A nanobody against a GyrI-like domain-containing protein

The starting design was a nanobody of 122 residues that had no reliably predicted position on its target, a GyrI-like domain-containing protein from Campylobacterales. Every structure and outcome described here was computed, and nothing was measured.

Target sequence: MRYEKVNLSEKLIVGVKDRTSSLLESEYEEAKIPMLWRTYFQSSILSPIPDECENSPAYALYYEYEDGMSAEYSVLVGTEVSQTKNIKNEYEHTKIQKGEYLRFDASGPLPETVIKLWQDIWKFFEQNKEYERVFRSDFEVYSGEEDVSIYIGIKEV

Starting nanobody: QVQLQESGGGLVQAGGSLRLSCAASGRTVSTLDMGWFRQAPGKEREFVAAVNGNNGYTYNADSVKGRFTISRDNAKNTVSLQMNSLKPEDTAVYYCAAKDKSVSGGRSKSYWGQGTQVTVSS

Residues are numbered sequentially along each chain, without an antibody numbering scheme. Substitutions were always made in the nanobody, on the best design so far.

The first design carried G35->R in CDR1, and the modelled interface deteriorated. Arginine put a long, charged side chain where there had been only a hydrogen. Neither version had a dependable placement on the target, so no particular contact explained the decline.

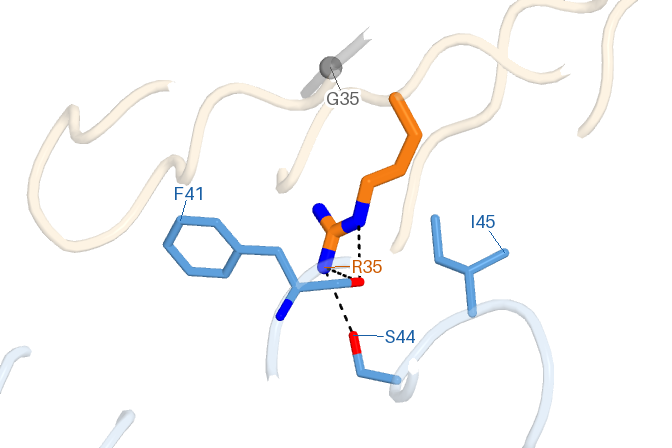
G35->R near target F41, S44 and I45, with the old side chain in gray, the new one in orange and target residues in blue. In every panel, a dashed line is a polar contact in that particular model; the text goes by what most predictions agree on, which may be fewer bonds.

With G35->L, the modelled interface also deteriorated, and the placement remained uncertain. Since a charged and a hydrophobic replacement both fared worse than glycine, the position may have had little room for a bulky side chain. G35 was retained.

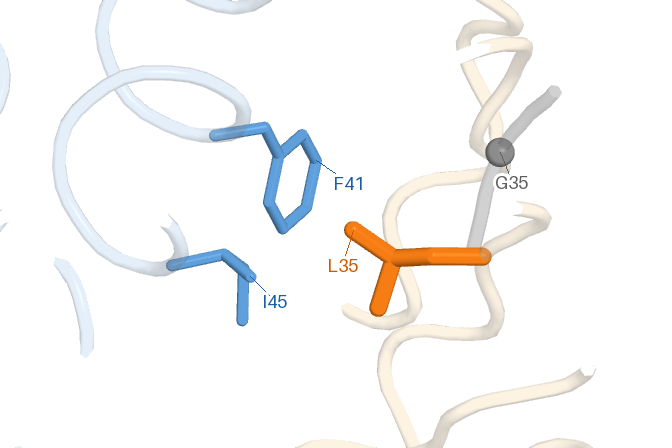
G35->L with target F41 and I45.

The substitution D33->Q, also in CDR1, left the modelled interface essentially unchanged. Removing the negative charge and lengthening the side chain did not settle the nanobody on the target, and the starting sequence remained the best design so far.

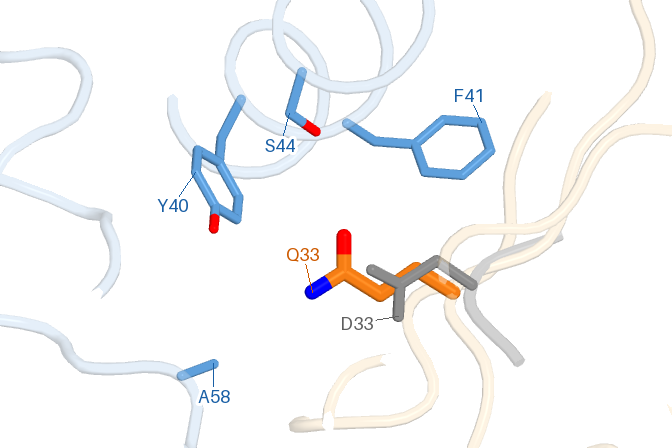
D33->Q with target Y40, F41, S44 and A58.

In CDR2, N52->Q improved the modelled interface. Glutamine kept the amide group and extended its reach by one methylene, and the nanobody now took up a defined position. Q52 itself made no consistent contact with the target, so the benefit may have been indirect, perhaps through the shape of the loop. The substitution was carried forward.

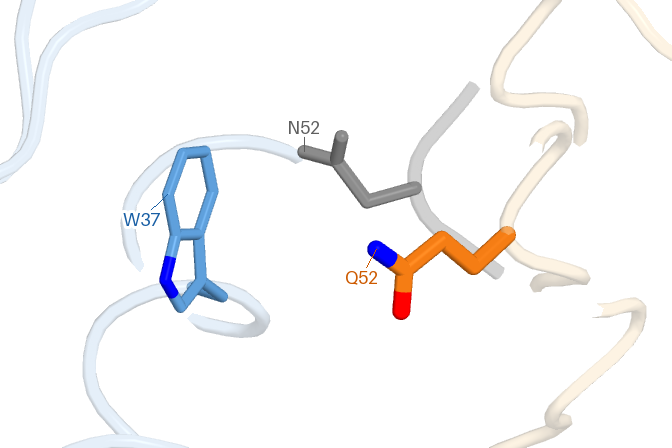
N52->Q with target W37.

The next design introduced K109->E in CDR3, and the modelled interface deteriorated. The lysine had grazed target E54, whereas with glutamate the nanobody could no longer be placed reliably. Reversing the charge beside an acidic residue probably turned a weak attraction into repulsion. K109 was kept.

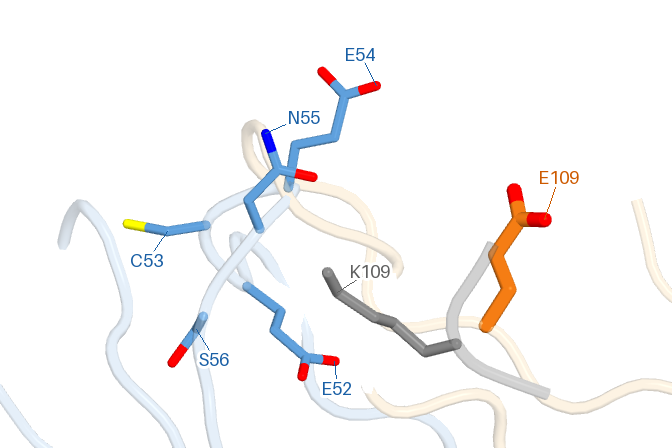
K109->E laid onto the earlier design's pose, with target E52, C53, E54, N55 and S56.

When Y59->T in CDR2 was combined with A97->L in CDR3, the modelled interface deteriorated sharply. Y59 had rested against target R38, and A97 against target I45, but the new design had no settled placement. Threonine may have offered too little surface to the arginine, or leucine may have crowded the isoleucine. The two effects could not be separated, and neither substitution was kept.

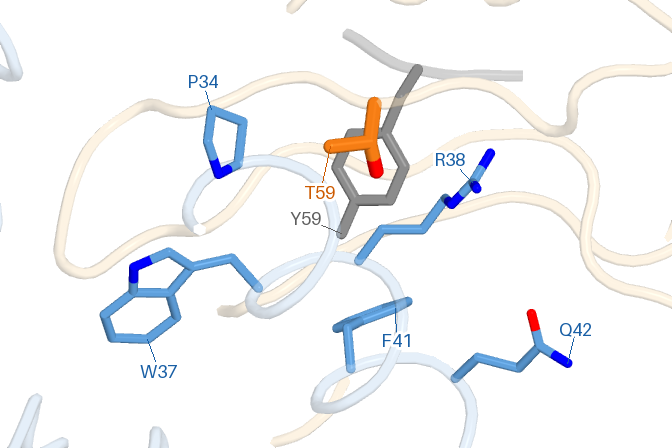
Y59->T with target P34, W37, R38, F41 and Q42.

Pairing S30->A in CDR1 with Y57->L in CDR2 made the modelled interface deteriorate. Neither original residue had held a steady contact; A30 made none either, and L57 only brushed target L110. The nanobody shifted, however. Its N54 gained a hydrogen bond to the backbone of target Y142, its Y59 met target W37, and its D62 formed a salt bridge with target R38. In exchange, nanobody F37, R45 and N54 lost their packing against target F41, L46 and L110, respectively. The new contacts apparently did not make up for uncovering these hydrophobic residues, and the pair was dropped.

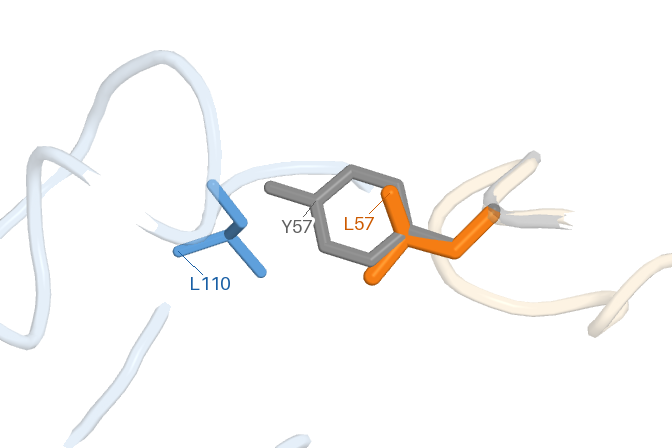
Y57->L with target L110, the old binder laid onto the new pose.

A design bearing D33->N and Y59->T showed a large deterioration of the modelled interface. D33 had lain against target F41 and Y59 against target R38, and their replacement left the nanobody's position uncertain. Both designs containing T59 had now fared badly, which cast suspicion on the loss of the ring, although neither isolated it. D33 and Y59 stayed.

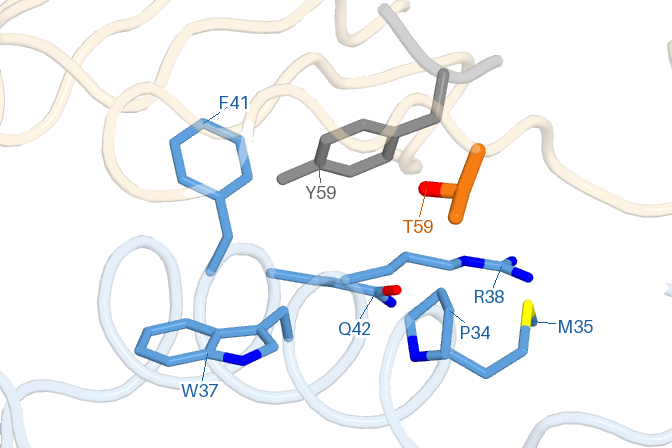
Y59->T among target P34, M35, W37, R38, F41 and Q42.

Two substitutions in CDR3, S102->H and S110->N, together improved the modelled interface. S102 had only skimmed target Y142, S143 and G144, while histidine fitted against them and formed a hydrogen bond to the G144 backbone. Similarly, the faint contact of S110 with target S44 and I45 gave way to an asparagine that bonded to the S44 backbone and lay against I45. The larger polar side chains seemed to span gaps that serine could not, though the share of each was unknown. Both joined Q52 in the best design so far.

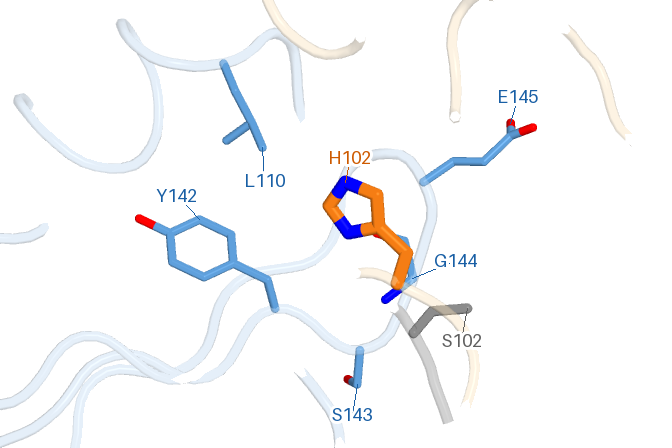
S102->H with target L110, Y142, S143, G144 and E145.

With Y59->D in CDR2 and K99->I in CDR3, the modelled interface deteriorated severely. Y59 had been lying against target R38 and Q42, while K99 ran along target Y40, F41 and I45 and made a hydrogen bond to target S44. Lysine can serve both purposes, having a hydrocarbon stem and a polar tip. Isoleucine lacked that tip and aspartate lacked the tyrosine's ring, so either could have caused the loss of a defined placement. Both were discarded.

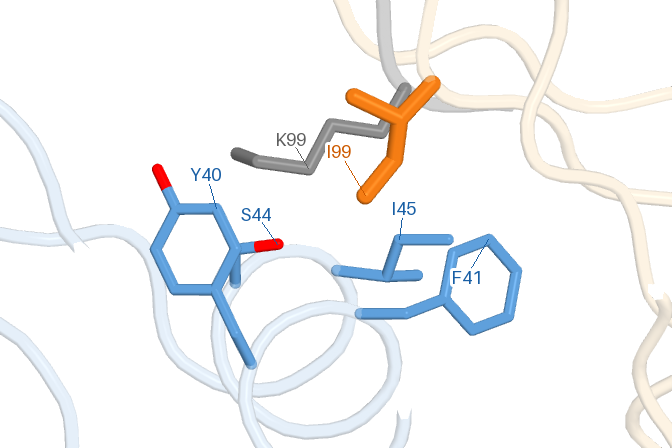
K99->I with target Y40, F41, S44 and I45.

The CDR3 substitutions S104->G and K109->T caused the modelled interface to deteriorate greatly. Neither original side chain had a persistent target contact at this stage; G104 made none, and T109 just reached target E52. Elsewhere, nanobody K101 lost its backbone-to-backbone hydrogen bond with target A58. A more flexible loop, or less positive charge near an acidic patch, might have been responsible. The pair was not retained.

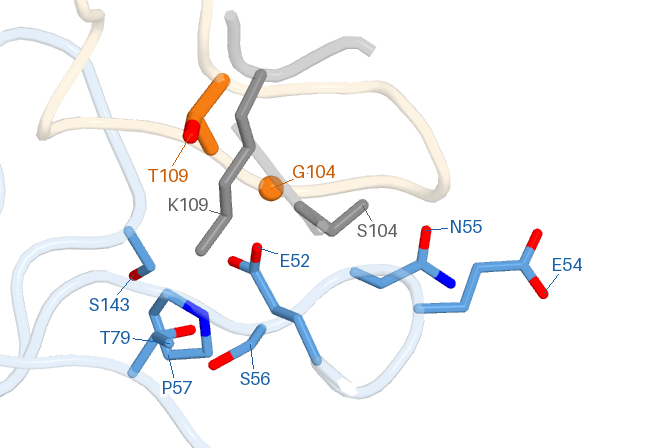
S104->G and K109->T with target E52, E54, N55, S56, P57, T79 and S143.

After V29->I in CDR1, the modelled interface improved. Neither valine nor isoleucine engaged the target consistently, but nearby nanobody R27 came to lie against target E145 and formed a salt bridge with it. The extra carbon plausibly altered packing within the loop and so repositioned the arginine. I29 was carried forward with Q52, H102 and N110.

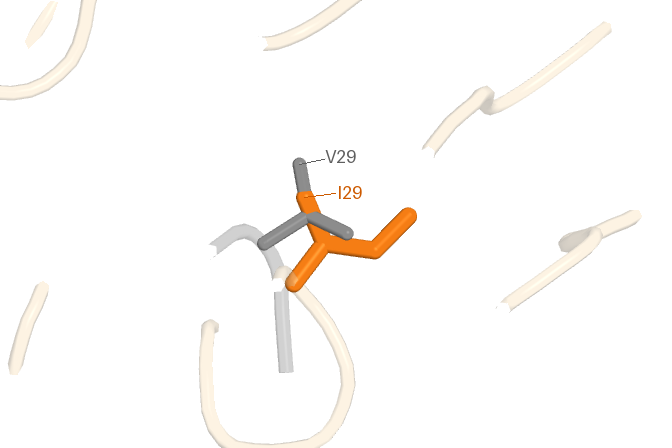
V29->I, with no target residue close enough to be drawn.

At the neighbouring position, T28->K made the modelled interface deteriorate. Like threonine, lysine made only glancing contact with target E145, and the added charge produced no new salt bridge. Nanobody K99 gained packing against target I45, so the contacts did not account for the decline. T28 was kept.

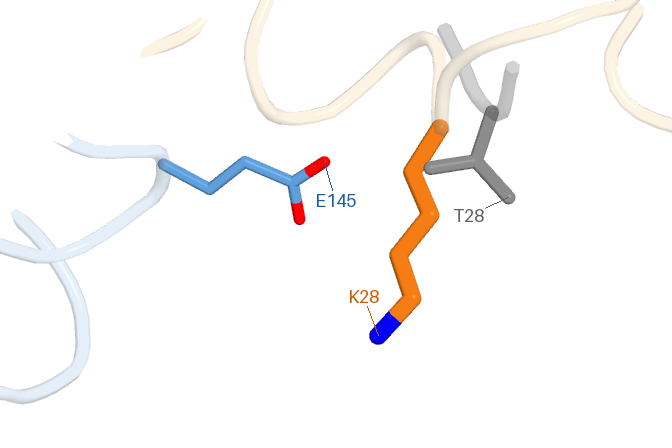
T28->K with target E145.

Another design combined G35->A with Y59->L, and the modelled interface deteriorated steeply. G35 had been in marginal contact with target F41, and Y59 had covered target R38 and Q42. Afterwards no dependable placement emerged. Crowding by the new methyl group and loss of the aromatic ring were both possible causes, and neither substitution was adopted.

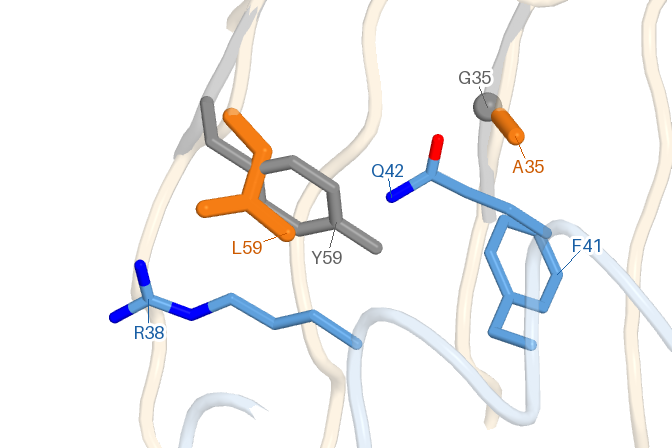
Y59->L and G35->A laid onto the earlier design's pose, with target R38, F41 and Q42.

Introducing A97->F and N110->T into CDR3 led to a large deterioration of the modelled interface. A97 and N110 had both rested on target I45. F97 still did so, and T110 formed a hydrogen bond to its backbone, but the nanobody sat in a different orientation. One reading is that a phenyl ring could not fit the space of a methyl group without displacing the binder, although T110 may also have contributed. The best design so far was unchanged.

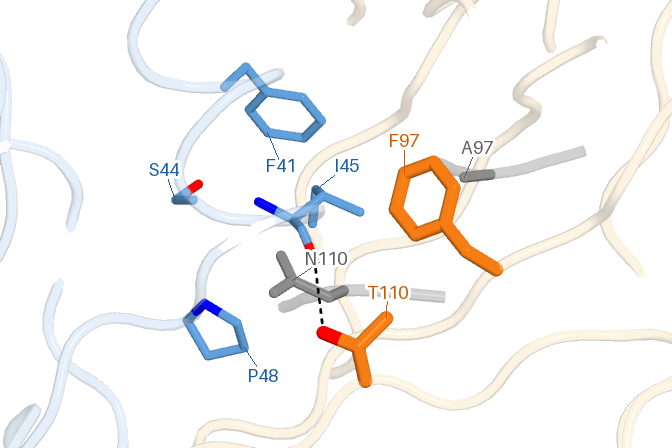
A97->F and N110->T with target F41, S44, I45 and P48.

With N54->V and Y59->E in CDR2, the modelled interface again deteriorated sharply. Valine preserved the contact of N54 with target L110. Where the tyrosine had lain against target R38 and Q42, glutamate kept the R38 packing and added a salt bridge to R38 and a hydrogen bond to Q42. Nanobody K99 also gained contact with target I45. These gains did not explain the outcome. Charged groups give up favourable contacts with water in order to pair, so the salt bridge may have been a poor exchange for a ring, but an effect of V54 could not be excluded. Both were set aside.

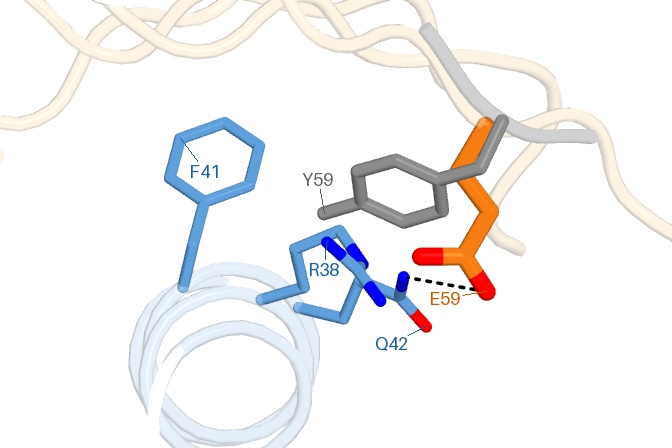
Y59->E with target R38, F41 and Q42.

Y59->L was then made alone, and the modelled interface deteriorated greatly. Without the tyrosine against target R38 and Q42, the nanobody lost its defined position. This substitution was therefore sufficient for a large decline without G35->A. Hydrophobicity alone appeared inadequate here, perhaps because branched leucine offered no flat face to the arginine. Y59 was retained.

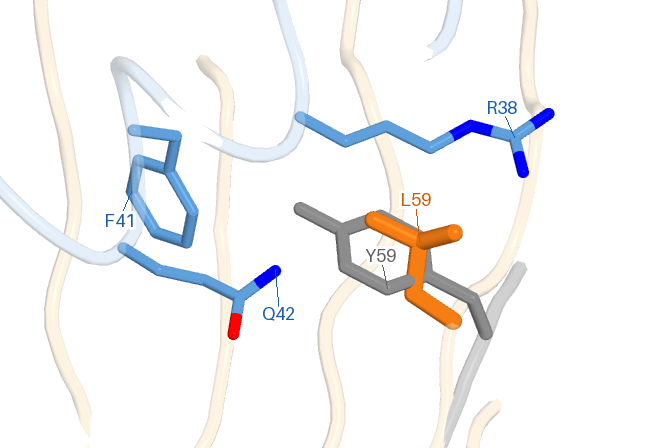
Y59->L laid onto the earlier design's pose, with target R38, F41 and Q42.

Y59->W was combined with G106->N in CDR3, and the modelled interface improved. Tyrosine had rested on target R38 and Q42; tryptophan kept the R38 contact, extended to target F41 and formed a hydrogen bond with Q42. Meanwhile, a backbone hydrogen bond between G106 and target N55 gave way to a light touch from N106. The broad indole ring, with its own hydrogen-bond donor, seemed a plausible source of the gain, but neither substitution was tested alone. Both were kept.

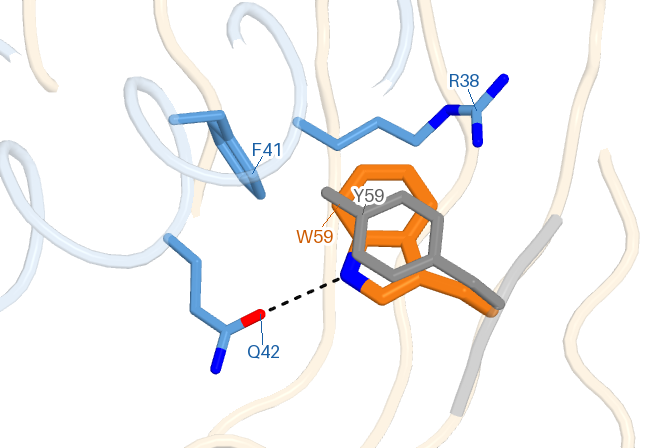
Y59->W with target R38, F41 and Q42.

This was the best design overall. It carried V29->I, N52->Q, Y59->W, S102->H, G106->N and S110->N, and its modelled interface was confidently predicted and greatly improved over the start.

Final nanobody: QVQLQESGGGLVQAGGSLRLSCAASGRTISTLDMGWFRQAPGKEREFVAAVQGNNGYTWNADSVKGRFTISRDNAKNTVSLQMNSLKPEDTAVYYCAAKDKHVSGNRSKNYWGQGTQVTVSS

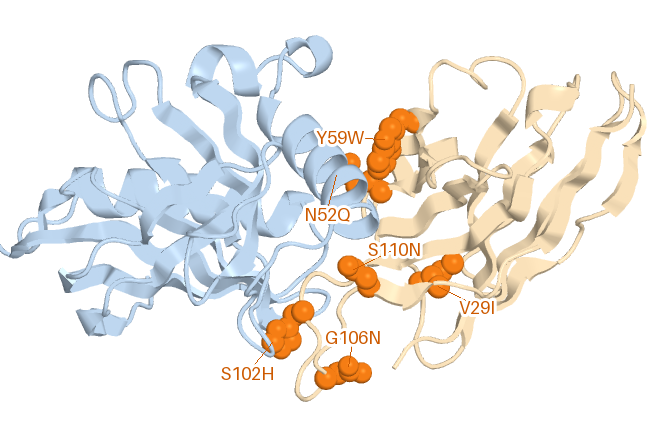
The whole final complex, with the target in pale blue, the binder in pale orange and side chains that differ from the start as orange spheres.

Taken together, the predictions favoured a binder that covered the hydrophobic helical surface formed by target F41, I45 and L46. Nanobody framework residue F37 lay across this patch, supported by nanobody D33 and A50 at F41, by A97, N110 and W112 at I45, and by R45 at L46. Nanobody K99 supplied a long stem against target Y40 and F41 and a hydrogen bond to target S44. Beside the patch, target R38 and Q42 appeared best served by an aromatic residue capable of hydrogen bonding at nanobody position 59, with nanobody Q52 and Y57 also meeting R38 and F47 meeting Q42.

Around this centre, the predictions favoured long polar side chains and positive charges facing the target's acidic loops. Nanobody R27 paired with target E145, and nanobody K109 with target E52. In CDR3, H102 lay against target Y142 and S143, while K101 rested on target W37 and Y142 and bonded through its backbone to target A58. The predictions disfavoured bulk at nanobody position 35, lysine at 28, glutamate at 109 and leucine at 59. Every other design that removed the ring at 59 or enlarged A97 also fared much worse, though always alongside a second substitution. Extra salt bridges and hydrogen bonds were not favoured in designs that gave up aromatic or hydrophobic packing at the centre.